Interviewer: What is the target, and where does the binder sit?

Designer: It is a response regulator receiver protein from Cyanophyceae, possibly a single domain of it. A three-helix minibinder of 73 residues lies across a site formed by helices, strands and loops. Every structure and binding effect here, however believable, is computed rather than measured.

Interviewer: The target sequence is: MDAPNGFRVLVVENDEDNLMLLSFVLMEAGMEVIKACLACEAFTLLAAKPDLLISEVRLPEEDGISLICRIRKLCPTQGGHIPAIALSTDVAQETQHQALAAGYQAFITKPFDIDELL

The starting binder, our first template, is: NRKASEEEKERQRRIILLFIRALMAYLSGKDEEAERLFAELFRVLKEVVNEEEAERQLANLFDVPVAVKKRRQ

Each candidate is compared with the template, the best design so far. What happens with V48I and E53K?

Designer: The pair is predicted to destabilize the complex greatly. In the template, binder Val48 in helix 2 rests on target Pro111, while binder Glu53 in helix 3 grazes target Gln93, Gln96 and Phe107. The candidate has no reliable pose, and the added bulk cannot be separated from the charge reversal.

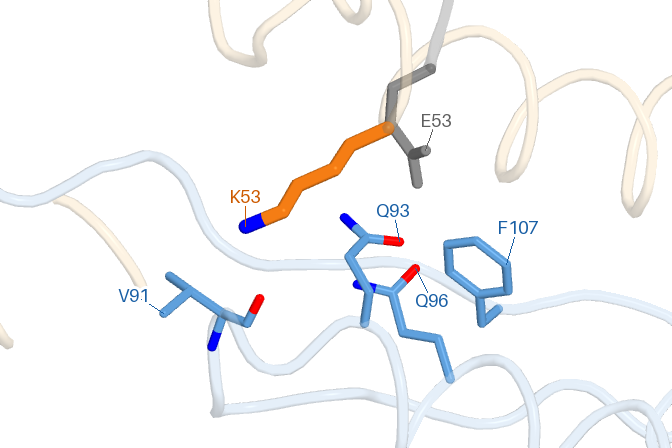
E53K overlaid on the template's pose near target Gln93, Gln96 and Phe107, with the old side chain gray, the new one orange and target residues blue. In every panel, a dashed line is a polar contact in that particular model; only those that persist from model to model count as bonds in the text.

Interviewer: What about Q57W?

Designer: Strong destabilization is predicted. Binder Gln57 in helix 3 lies against target Phe107, and with tryptophan the binder cannot be placed confidently. This spot may suit a slim, neutral, polar side chain despite its aromatic neighbor.

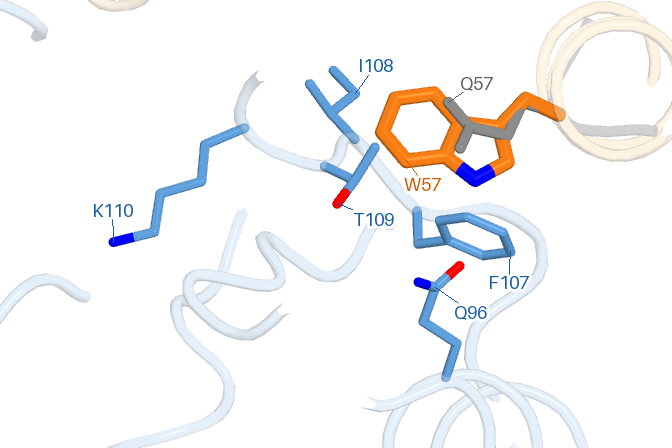
Q57W overlaid on the template's pose near target Gln96, Phe107 and Thr109.

Interviewer: And R13Q with R56K?

Designer: They are predicted to destabilize the complex. Binder Arg13 in helix 1 hydrogen-bonds to target Asn18 and lies along Leu21 and Leu22, whereas binder Arg56 only brushes target Gln93. Losing arginine's reach at 13 could matter, but the new arrangement is uncertain.

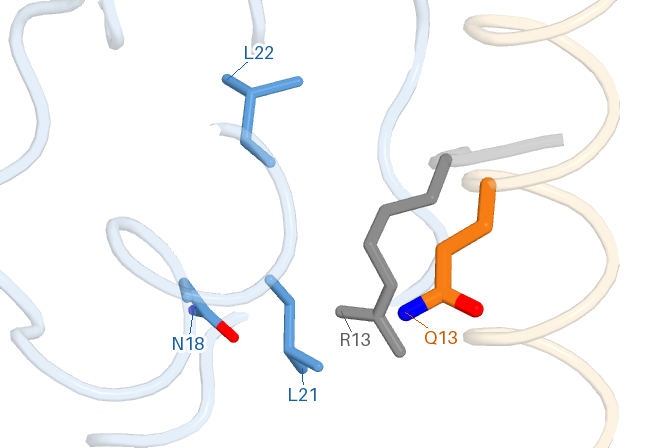
R13Q beside target Asn18, Leu21 and Leu22.

Interviewer: How do V48A and Q57L fare?

Designer: The predicted complex is much less stable, with no dependable pose. Alanine offers target Pro111 less surface, and leucine removes the polar amide beside target Phe107. Either could be responsible.

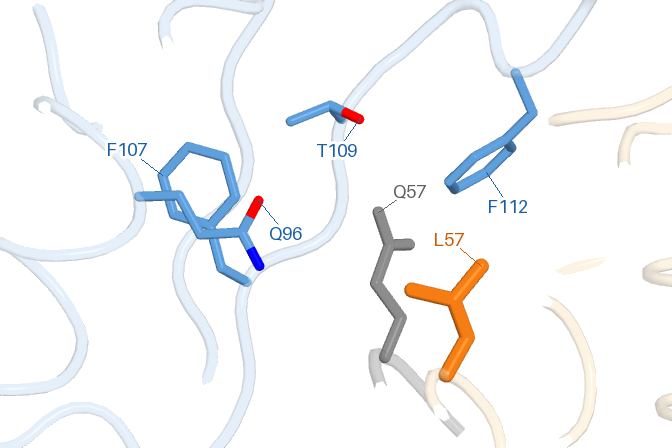
Q57L near target Gln96, Phe107 and Thr109.

Interviewer: What do K9R and R71K do?

Designer: Both keep their charge, yet the prediction is destabilization. Binder Lys9 in helix 1 forms a salt bridge with target Asp15. Binder Arg71 in helix 3 hydrogen-bonds to the target's Pro50 backbone and rests on its Ile82 and Pro83. The new contacts are unclear, but shape may matter alongside charge.

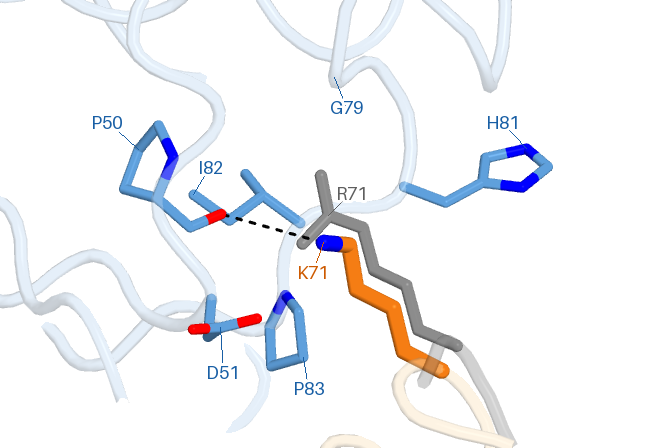
R71K near target Pro50, Ile82 and Pro83.

Interviewer: And A4D with I20F?

Designer: This candidate is predicted to destabilize the complex. The binder's loop position 4 makes no steady contact either way. In helix 1, Ile20 touches target Leu26 and Met31, and phenylalanine also reaches the target's Leu52, Ile54 and Ile85. However, the pose shifts, and among other changes binder Arg11 leaves target Pro111 and binder Gln12 leaves target Leu87. The ring may gain its contacts by displacing the helix.

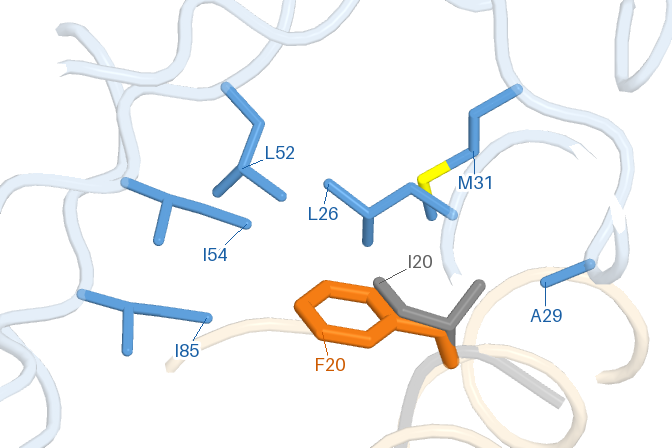
I20F among target Leu26, Met31, Leu52, Ile54 and Ile85.

Interviewer: What follows from I16V and L61K?

Designer: A large predicted destabilization, without a trustworthy pose. In the template, binder Ile16 meets target Leu22, Leu87 and Ile108, and binder Leu61 meets target Ile85, Ala106 and Ile108. Trimming one side chain and charging the other probably suits this hydrophobic patch poorly.

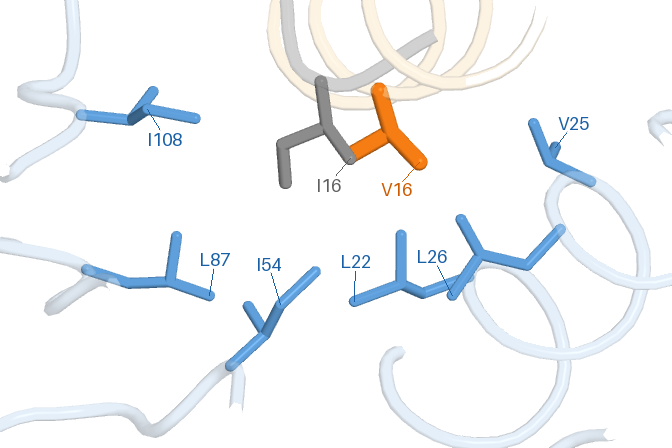
I16V overlaid on the template's pose near target Leu22, Leu87 and Ile108.

Interviewer: How about L23I and V64I?

Designer: They are predicted to destabilize the complex sharply. Binder Leu23 sits against target Phe7, and binder Val64 against target Ile85. Their replacements cannot be located reliably, though altered branching or extra bulk might spoil a close fit.

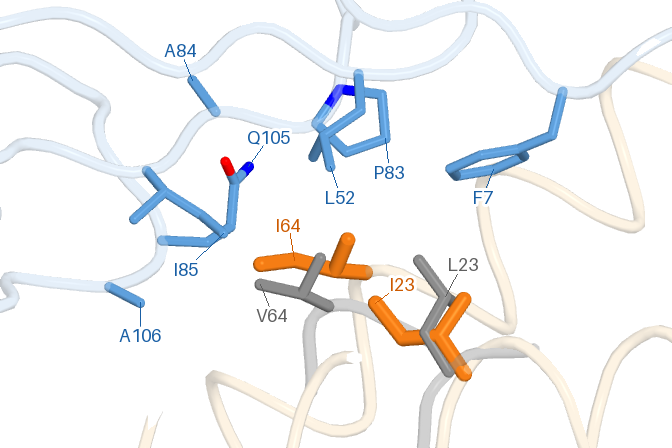
V64I and L23I near target Phe7, Ile85 and Ala106.

Interviewer: And V64Y with V68L?

Designer: Predicted stability falls steeply, and no clear pose emerges. These helix 3 valines cover target Ile85, Phe7 and Pro83. Both larger residues at 64 appear in poorer candidates, suggesting limited room, though neither comes alone.

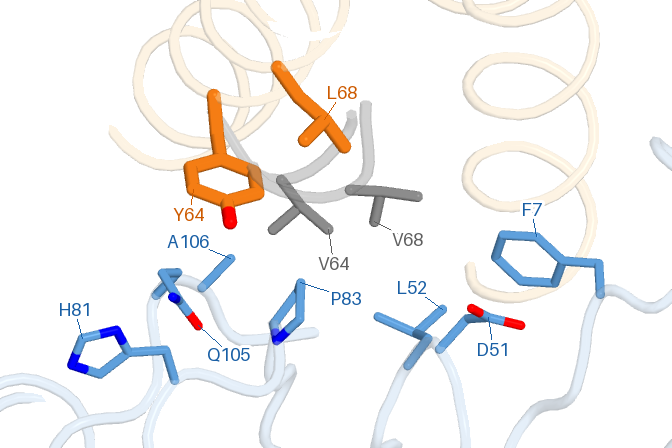
V64Y and V68L overlaid on the template's pose near target Phe7, Pro83 and Ala106.

Interviewer: What about Q57F and R72E?

Designer: The pair is predicted to destabilize the complex severely. Binder Arg72 in helix 3 touches target Phe7 and forms a salt bridge with target Asp51, which glutamate might repel. Position 57 also loses its amide beside target Phe107. With the placement unresolved, both explanations are tentative.

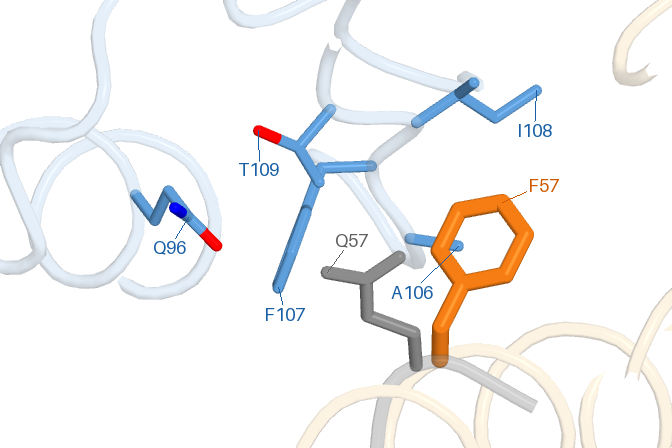
Q57F overlaid on the template's pose near target Gln96 and Phe107.

Interviewer: What does R72L do?

Designer: It is predicted to stabilize the complex, and this candidate becomes the template. Leucine gives up the salt bridge and only skims target Phe7 and Asp51. Elsewhere, binder Gln12 gains a hydrogen bond to the target's Ile108 backbone and binder Ala4 meets target Lys110, while binder Met24 leaves target Pro4. The local contacts don't explain the gain, which may come from how the rest of the binder settles.

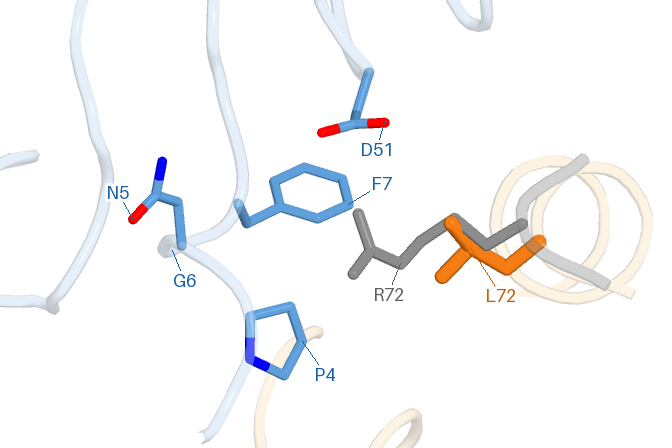
R72L near target Phe7 and Asp51.

Interviewer: And K9R by itself?

Designer: That substitution is predicted to destabilize the complex greatly. Binder Lys9 pairs with target Asp15 and touches target Asn18 and Lys110. Arginine yields no convincing pose, so perhaps its broader charged group fits poorly there.

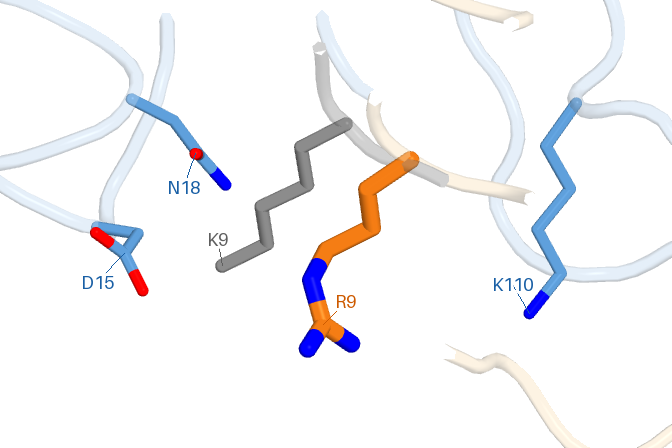
K9R near target Asp15, Asn18 and Lys110.

Interviewer: How do L17Y and I20A fare?

Designer: Together they are predicted to stabilize the complex greatly, and both join R72L in the template. Binder Leu17 touches target Val25, while tyrosine extends along that target helix to Glu28 and Ala29. Binder Ala20 keeps target Met31 but releases Leu26, which binder Ile16 takes up in place of target Leu22. Binder Gln12 adds a hydrogen bond to the target's Ser88 backbone, while binder Gln57 loosens from target Phe107. A smaller residue at 20 may let helix 1 seat better as tyrosine widens its reach, but neither earns the credit alone.

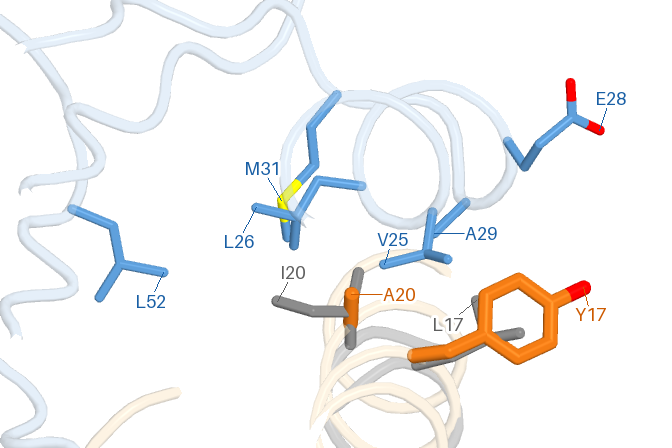
I20A and L17Y near target Val25, Leu26, Glu28, Ala29 and Met31.

Interviewer: What about K9R with L72R?

Designer: Heavy destabilization is predicted, and the pose shifts. Binder Arg72 recovers its salt bridge with target Asp51, but binder residue 9 abandons target Asp15 for Pro111. This fits the earlier results for each position on its own.

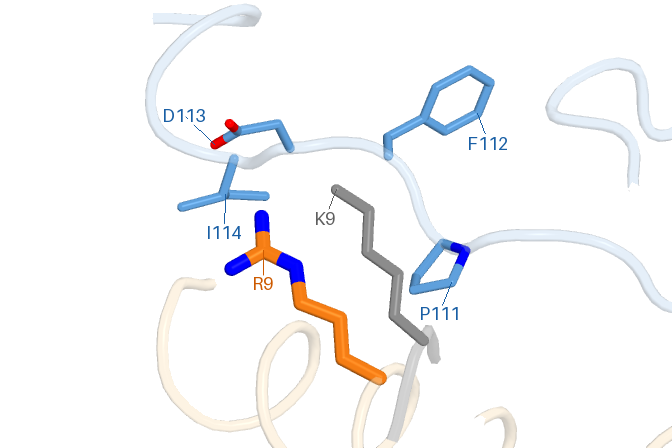
K9R near target Pro111, Phe112 and Asp113, with the old binder overlaid on the new pose.

Interviewer: And E6K?

Designer: Predicted stability is essentially unchanged, so the template stays. Neither residue at this helix 1 position contacts the target steadily, which probably explains the tolerance. Binder Glu8 gains a hydrogen bond to the target's Asp113 backbone without evident benefit.

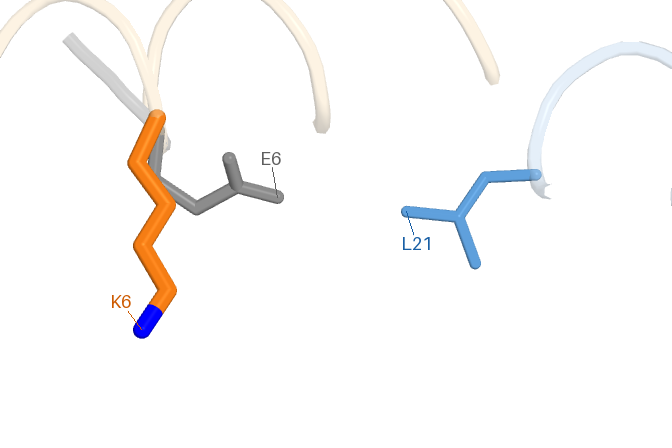
E6K shown with target Leu21.

Interviewer: What happens with V48L and Q57R?

Designer: They are predicted to destabilize the complex. Binder Leu48 still rests on target Pro111, and binder Arg57 grazes target Gln96 and Thr109, losing glutamine's faint contacts with target Phe107 and Ile108. These small differences don't clearly explain the loss.

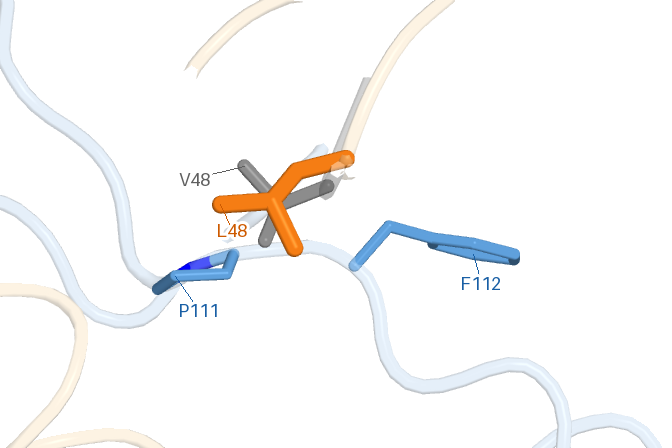
V48L beside target Pro111 and Phe112.

Interviewer: How about N60Q?

Designer: The predicted effect is neutral, and the substitution is not kept. Binder Asn60 in helix 3 touches target Ala106. Glutamine retains that contact, reaches target Leu100 and hydrogen-bonds to the target's Phe107 backbone. The cost of ordering a longer side chain may cancel those gains.

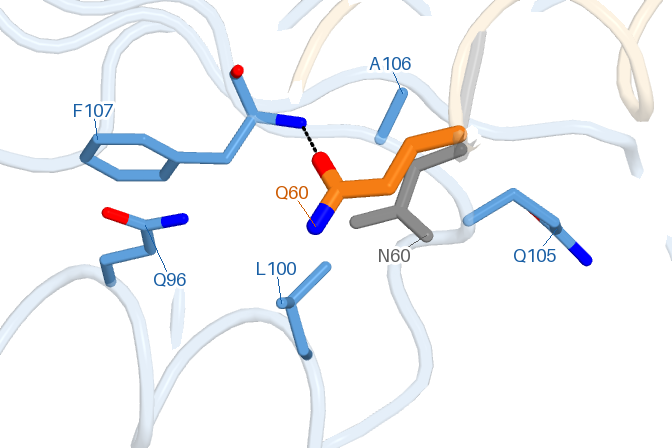
N60Q near target Leu100, Ala106 and Phe107.

Interviewer: And R2Q with I16W?

Designer: This candidate is predicted to destabilize the complex strongly and has no settled pose. Removing the binder's loop residue Arg2 should ease repulsion from target Lys110, but tryptophan may not fit where binder Ile16 nestles against target Leu26 and Leu87. Taken with the valine candidate, this hints at a need for isoleucine's size.

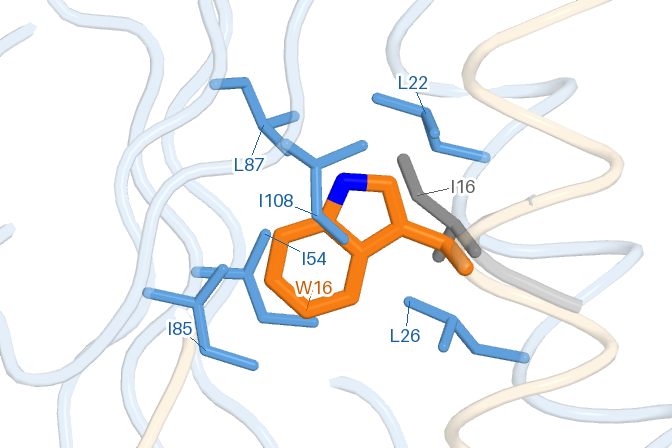
I16W overlaid on the template's pose near target Leu22, Leu26 and Leu87.

Interviewer: What do Y17H and A67E do?

Designer: A major destabilization is predicted, leaving the new contacts uncertain. Histidine may cover target Val25, Glu28 and Ala29 less well than tyrosine, while glutamate brings bulk and charge to where binder Ala67 meets target Pro83.

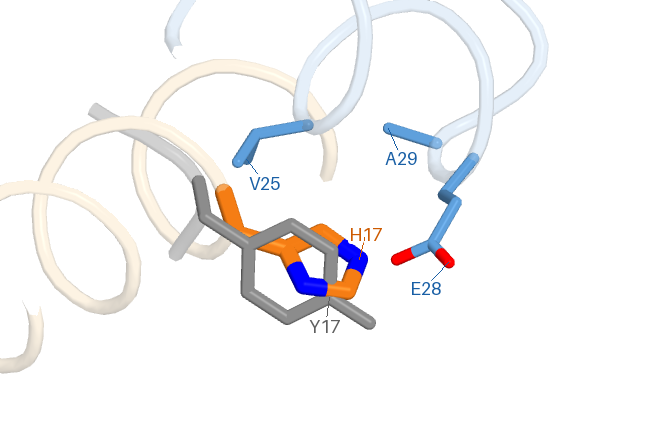
Y17H beside target Val25, Glu28 and Ala29.

Interviewer: Which design is best overall?

Designer: The one carrying L17Y, I20A and R72L. Its interface is modelled confidently, and its complex is predicted to be far more stable than the starting one. Its sequence is: NRKASEEEKERQRRIIYLFARALMAYLSGKDEEAERLFAELFRVLKEVVNEEEAERQLANLFDVPVAVKKRLQ

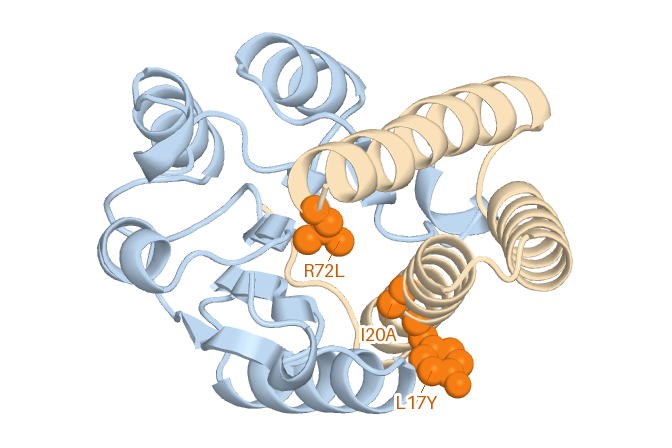
The whole final complex, with the target pale blue, the binder pale orange and the side chains changed by L17Y, I20A and R72L as orange spheres.

Interviewer: So what does this target want from a binder?

Designer: The predictions favor a closely fitted hydrophobic face on helices 1 and 3. The binder's Ile15, Ile16, Phe19, Leu61 and Val64 cover the target's strand residues Ile85, Leu87, Ala106 and Ile108. The binder's Leu23, Met24, Leu27, Ala67 and Val68 cover target Phe7, Met31 and Pro83. Tyrosine at binder position 17 paired with a small alanine at 20 is favored, as is leucine over arginine at 72.

Around that face, the favored design keeps specific polar contacts: binder Lys9 with target Asp15, binder Arg13 with target Asn18, and binder Gln12 with the backbone of target Ser88 and Ile108.

The predictions argue most directly against arginine at binder position 9 and tryptophan at 57. Paired substitutions also caution against other replacements for Gln57, resizing Ile16, adding bulk at 20 or 64, and placing charge at 61 or 67. Overall, they favor side chains that fit the existing pose over those that simply add contacts.